# Side-chain changes in a minibinder against a DUF1828 protein

The target was a DUF1828 domain-containing protein from Bacillales.

Target sequence: MRELNLTDEEAKTLIEMLKMLLQKYNIDLKPDNKGVINLKGEITGEFFLHYYTPRYRDDKISIHLRDKETNHNLVRVNIDPVGFHNNADGVTIAGNRILLFSSEEWVRKKEKGDDKTHVRAFNLPSQFTDTSSLEQVFLDFIEYINVKREGKITFAGLI

Starting minibinder: DSPDDDPNSPSSRERRAARRELEKFLLQYVKQAKRTKGRKSEAEQQADWRIILALTAALLALQ

All structures and outcomes described here were computed, and none was measured.

## Design 1: Arg50→Thr

With Arg50→Thr in its second helix, the binder was predicted to bind far worse than the starting design, which remained the incumbent. Arg50 had rested against the target's Glu10, formed a salt bridge with it, and hydrogen-bonded to the backbone of target Asn5. With threonine there, the model could not place the binder with confidence. A short, neutral side chain presumably supplied neither the reach nor the charge for those interactions.

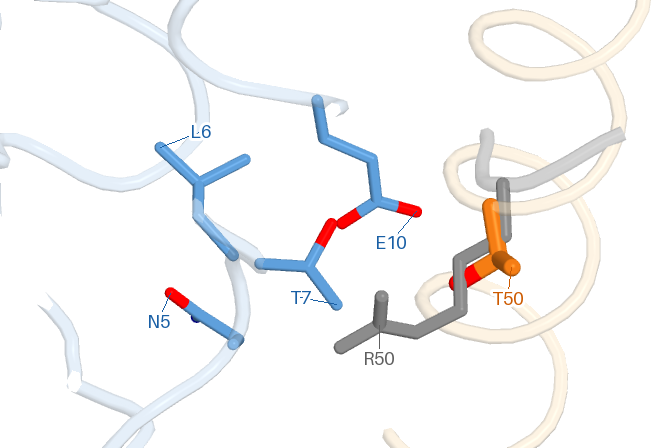
Arg50→Thr near target Asn5, Leu6, Thr7 and Glu10, with the old side chain in gray, the new one in orange and the target's residues in blue. Dashes in these pictures mark polar contacts in a single prediction; a bond that most other predictions lack is treated as absent in the text.

## Design 2: Leu53→Lys

Predicted affinity fell sharply with Leu53→Lys, about a turn further along the same helix, and the change was dropped. The leucine had sat against Glu10 and Leu14 on a target helix, whereas the lysine variant gave no reliable binding geometry. Although a nearby glutamate might seem to invite a lysine, the likely problem was pushing a charge into a spot suited to nonpolar packing.

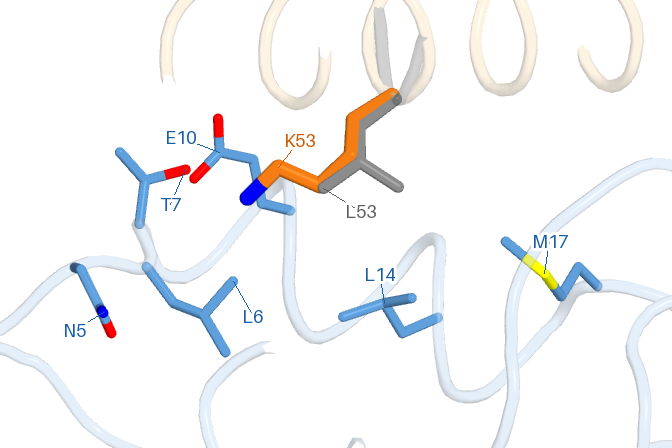
Leu53→Lys, laid onto the earlier design's pose, with target residues including Glu10, Leu14 and Met17.

## Design 3: Leu27→Lys

Leu27→Lys, in the first helix, made the design more likely to bind, by the model, and it became the incumbent. Lysine lay against the target's Ile43 as leucine had, something its long aliphatic stem allows. Elsewhere, binder Leu60 picked up target Met17, and binder Glu23 came close to the similarly charged target Glu42. The added packing may have helped, but the contacts at position 27 itself did not explain the gain.

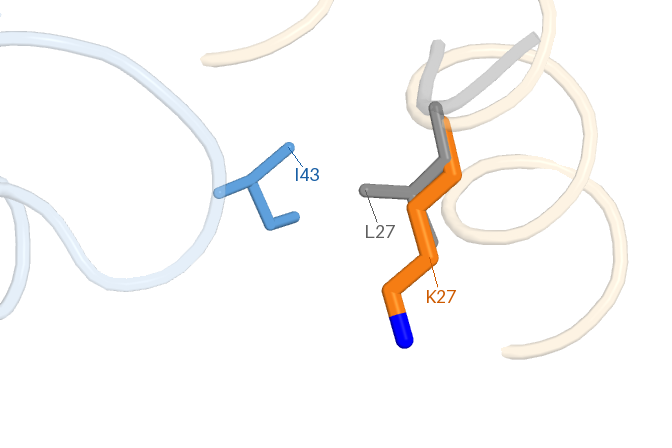
Leu27→Lys beside target Ile43.

## Design 4: Thr56→Ala

Thr56→Ala, in the second helix, was expected to hurt binding badly and was not kept. Threonine had fitted against the target's Thr13 and Met17, while alanine only grazed these and target Ile43 and Thr44.

The effects spread across the interface. Binder Glu23 and Leu26 came off target Ile43, and binder Leu59 met it instead. Binder Lys37 gained a salt bridge to target Glu69, and binder Gln46 a hydrogen bond to the backbone of target Asn5, but these did not compensate. The threonine's extra bulk probably helped set how the helices sat on the target.

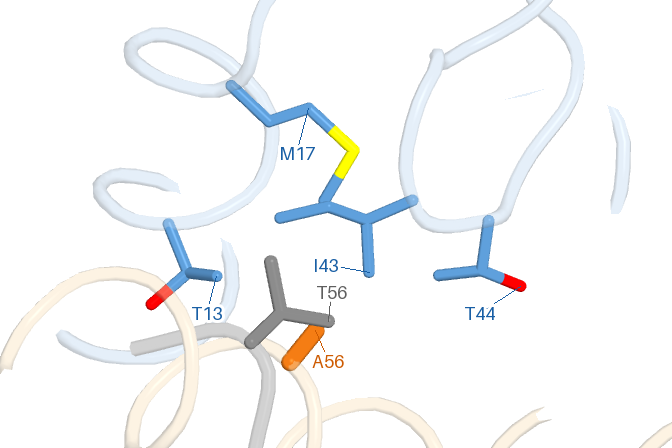
Thr56→Ala among target Thr13, Met17, Ile43 and Thr44.

## Design 5: Leu26→Trp

The model rated the design carrying Leu26→Trp far less likely to bind, so the incumbent stood. From the first helix, Leu26 had leaned on the target's Ile43. Once it became tryptophan, no dependable arrangement of the complex emerged. Both residues are hydrophobic, which suggested a problem of shape: the broad, rigid indole may not have fitted against this target loop.

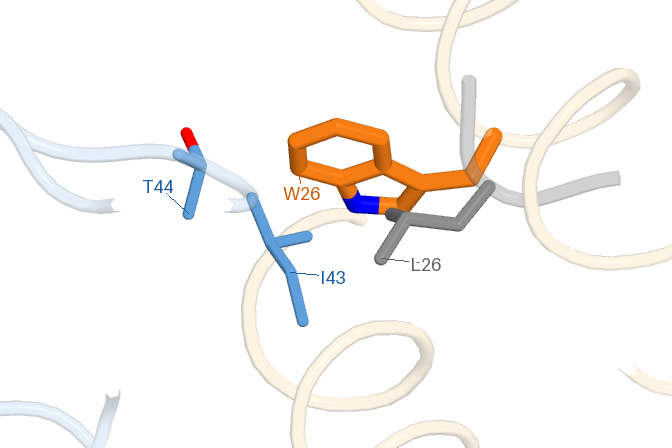
Leu26→Trp next to target Ile43 and Thr44.

## Design 6: Leu60→Phe

Leu60→Phe, near the end of the second helix, lowered predicted affinity and was set aside. The ring reached the same target residues as leucine, Glu16 and Met17. Further off, however, binder Glu23 and Lys27 lost their hold on target Ile43, while binder Thr56 gained contact with it. Accommodating the larger side chain may have shifted the binder at the expense of its first helix.

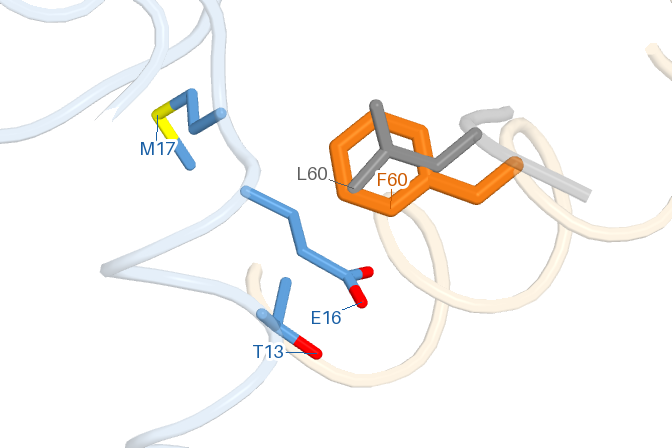
Leu60→Phe with target Thr13, Glu16 and Met17.

## Design 7: Glu23→Lys

The design with Glu23→Lys was predicted to bind better and took over as the incumbent, now carrying both Lys23 and Lys27 in its first helix. Glu23 had touched the target's Ile43 while holding a negative charge near target Glu42. Lysine preserved the Ile43 contact and formed a salt bridge with Glu42. The simplest reading was that a repulsion had become an attraction at no cost in packing.

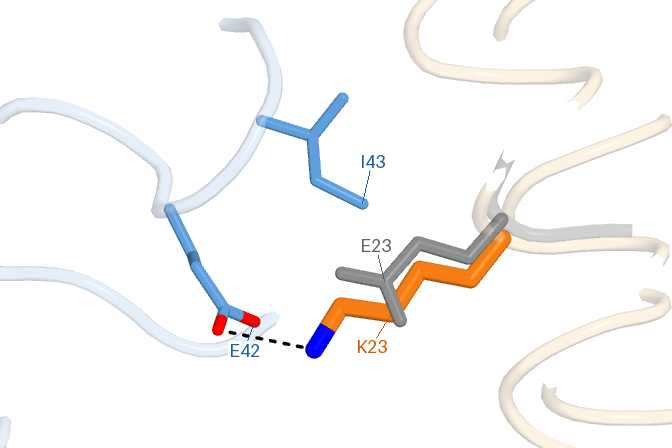
Glu23→Lys alongside target Glu42 and Ile43.

## Design 8: Leu60→Thr

Predicted affinity fell with Leu60→Thr, and the leucine stayed. In this incumbent it spanned the target's Thr13, Glu16 and Met17, but threonine reached only Glu16. Among other shifts, binder Ile52 left target Thr44 and binder Arg50 lost its hydrogen bond to the backbone of target Asn5. A new salt bridge from binder Arg19 to target Glu42 did not make up the difference. Threonine was probably too short and polar to cover the same surface.

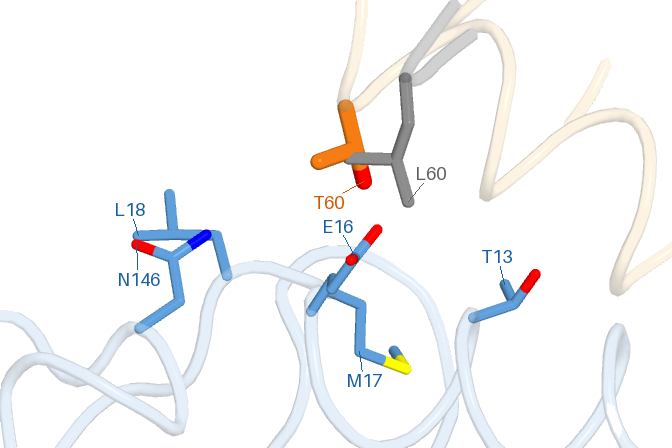
Leu60→Thr with target Thr13, Glu16, Met17, Leu18 and Asn146.

## Design 9: Thr56→Ala

Made with Lys23 now in the binder, Thr56→Ala again gave a design predicted to bind far worse, and it was discarded. Threonine's packing against the target's Thr13 and Met17 dwindled to glancing contact. Binder Lys23 and Leu26 left target Ile43, which binder Leu59 and Leu60 met instead, and the salt bridge from Lys23 to target Glu42 broke. Binder Lys37 once more paired with target Glu69. A similar rearrangement in both backgrounds strengthened the inference that Thr56 helped seat the whole binder.

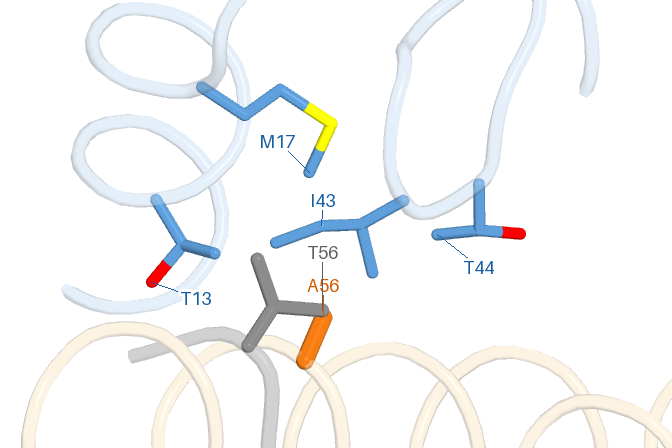
Thr56→Ala shown with target Thr13, Met17, Ile43 and Thr44.

## Design 10: Leu60→Ser

By the model, Leu60→Ser left the binder much less likely to bind, and the incumbent was retained. Where leucine had covered the target's Thr13, Glu16 and Met17, serine made no lasting contact, and binder Ala57 also slipped off Thr13. Serine cost more than threonine had in the same background, consistent with a penalty that grew as nonpolar surface was removed.

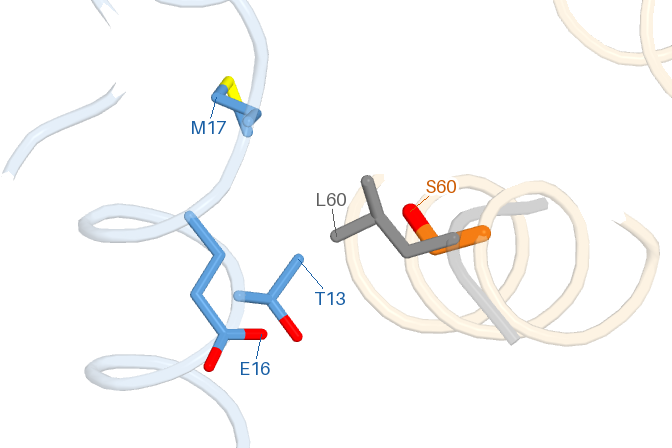
Leu60→Ser near target Thr13, Glu16 and Met17.

## Design 11: Gln45→Ile

Gln45→Ile, earlier in the second helix, left predicted affinity about where it was and was not carried forward. Neither side chain engaged the target consistently, so the added hydrophobic surface presumably had nothing to bury itself against.

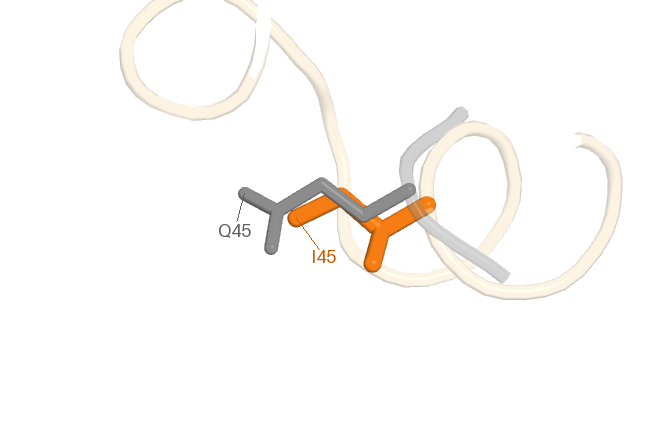
Gln45→Ile, with no target residue close enough to be drawn.

## Design 12: Trp49→Arg

Predicted affinity rose with Trp49→Arg, in the second helix, and this design became the incumbent. The tryptophan had lain against the target's Met1, Leu4, Leu6, Glu69 and Thr70. Arginine kept the contact with Glu69 and added a salt bridge to Asp67, on a target strand.

The gain came even though binder Val30 lost contact with target Thr44 and binder Arg50 lost its hydrogen bond to the backbone of target Asn5. Matching the charge of this acidic patch appeared to be worth more than the broad contact of an aromatic ring.

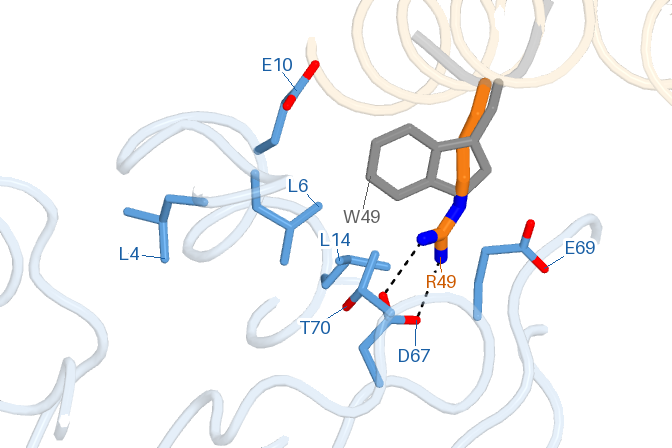
Trp49→Arg among target residues including Leu4, Leu6, Asp67, Glu69 and Thr70.

## Design 13: Lys27→Glu

The charge reversal Lys27→Glu was expected neither to help nor to hurt, and lysine was kept. Glutamate lay against the target's Ile43, as lysine and leucine had before it. This argued against positive charge as the reason for the earlier gain at position 27. The site may simply have suited a long side chain with a polar tip, though the contacts could not establish that.

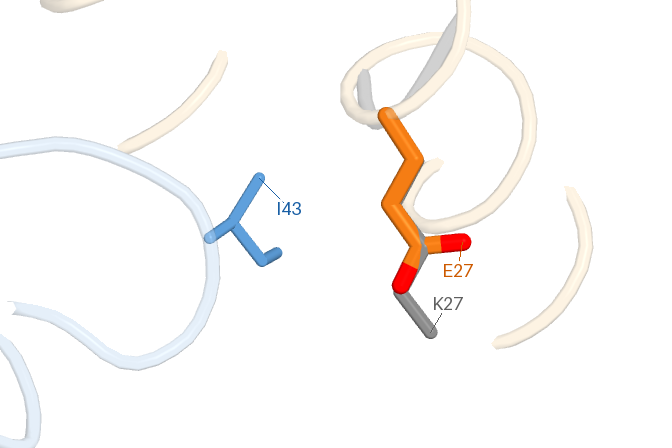
Lys27→Glu beside target Ile43.

## Design 14: Arg50→Pro

With Arg50→Pro, the binder was predicted to bind worse, so arginine remained. Its packing and salt bridge with the target's Glu10 gave way to a faint contact with that residue. Proline also lacks the backbone amide hydrogen that a helix normally uses, which may have added to the cost. The penalty was milder than with threonine, but the incumbents differed, so the two replacements could not be ranked directly. Both pointed to the value of pairing with Glu10.

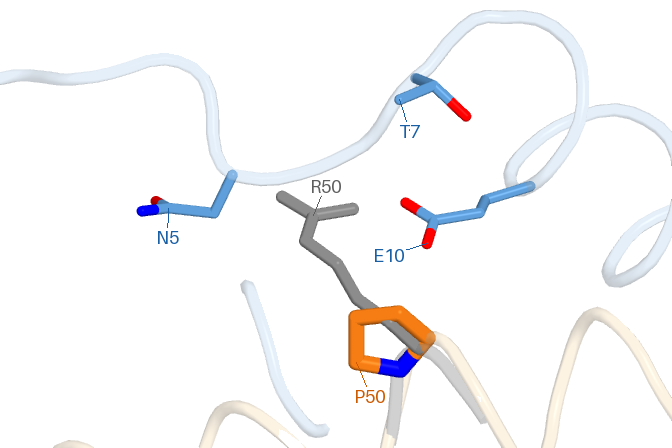
Arg50→Pro near target Asn5, Thr7 and Glu10.

## Design 15: Gln46→Arg

Gln46→Arg, in the second helix, gave a design about as likely to bind as the incumbent, by the model, and was not adopted. Glutamine had only brushed the target's Asn5, and arginine found no stable partner. Extra positive charge seemed to offer little unless it met an acidic target residue.

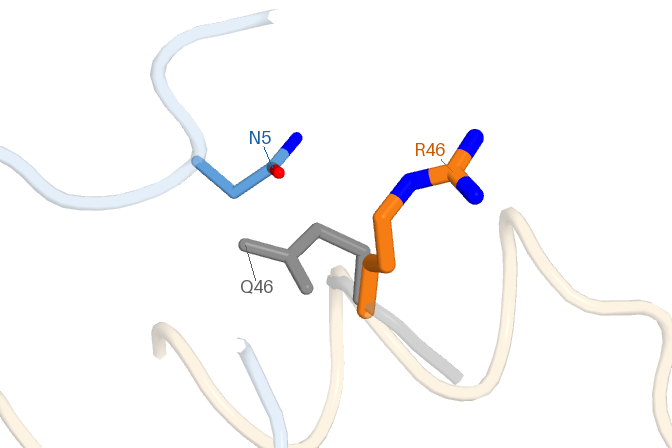
Gln46→Arg with target Asn5.

## Design 16: Leu60→Phe

In a binder that now included Lys23 and Arg49, Leu60→Phe was again expected to hurt, and the incumbent held. Leucine had nestled against the target's Glu16 and Met17, but this time the ring merely skimmed Glu16, and binder Ala57 lost target Thr13. The structural details differed from those of the earlier phenylalanine design, yet both suggested that an aromatic ring fitted here less well than leucine.

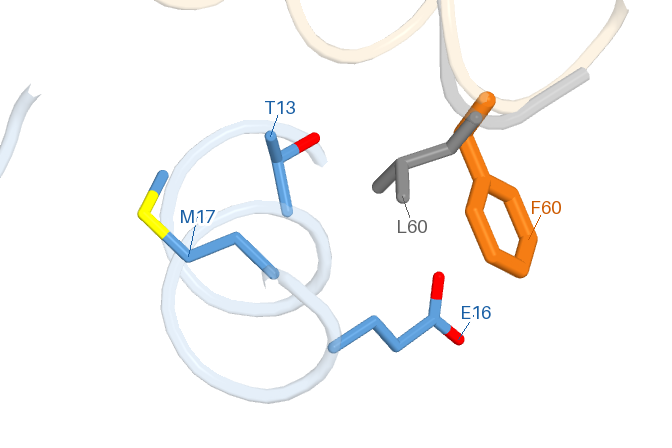
Leu60→Phe shown beside target Thr13, Glu16 and Met17.

## The final design and what the predictions favored

The best design of the series carried Glu23→Lys + Leu27→Lys + Trp49→Arg. It was predicted to bind far better than the start, and its interface was modelled with confidence.

Final sequence: DSPDDDPNSPSSRERRAARRELKKFLKQYVKQAKRTKGRKSEAEQQADRRIILALTAALLALQ

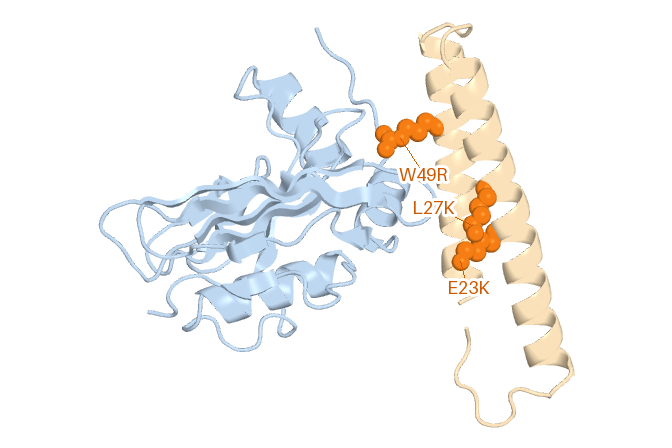
The whole final complex, with the target in pale blue, the binder in pale orange and the side chains that differ from the start as orange spheres.

The predictions favored a closely fitted, largely nonpolar strip along the binder's second helix: Ile52 against target Thr44, Leu53 against target Glu10 and Leu14, Thr56 against target Thr13 and Met17, Ala57 against target Thr13, and Leu60 against target Glu16 and Met17. Binder Ile52 and Ala57 were never varied, so their preferences remained untested. On the first helix, leucine at 26 and either lysine or glutamate at 27 suited the contact with target Ile43.

Around that packing, the model preferred long, positively charged side chains where each could reach an acidic partner: binder Lys23 with target Glu42, binder Arg49 with target Asp67, and binder Arg50 with target Glu10. The changes at binder positions 45 and 46, which had little or no contact with the target, offered no predicted benefit.

The predictions argued against a negative charge at binder position 23, a bulky ring at 26, loss of the arginine at 50, a lysine at 53 and trimming 56 to alanine. At position 60 they favored a medium-sized aliphatic side chain, with leucine ahead of both the larger phenylalanine and the smaller, polar threonine and serine.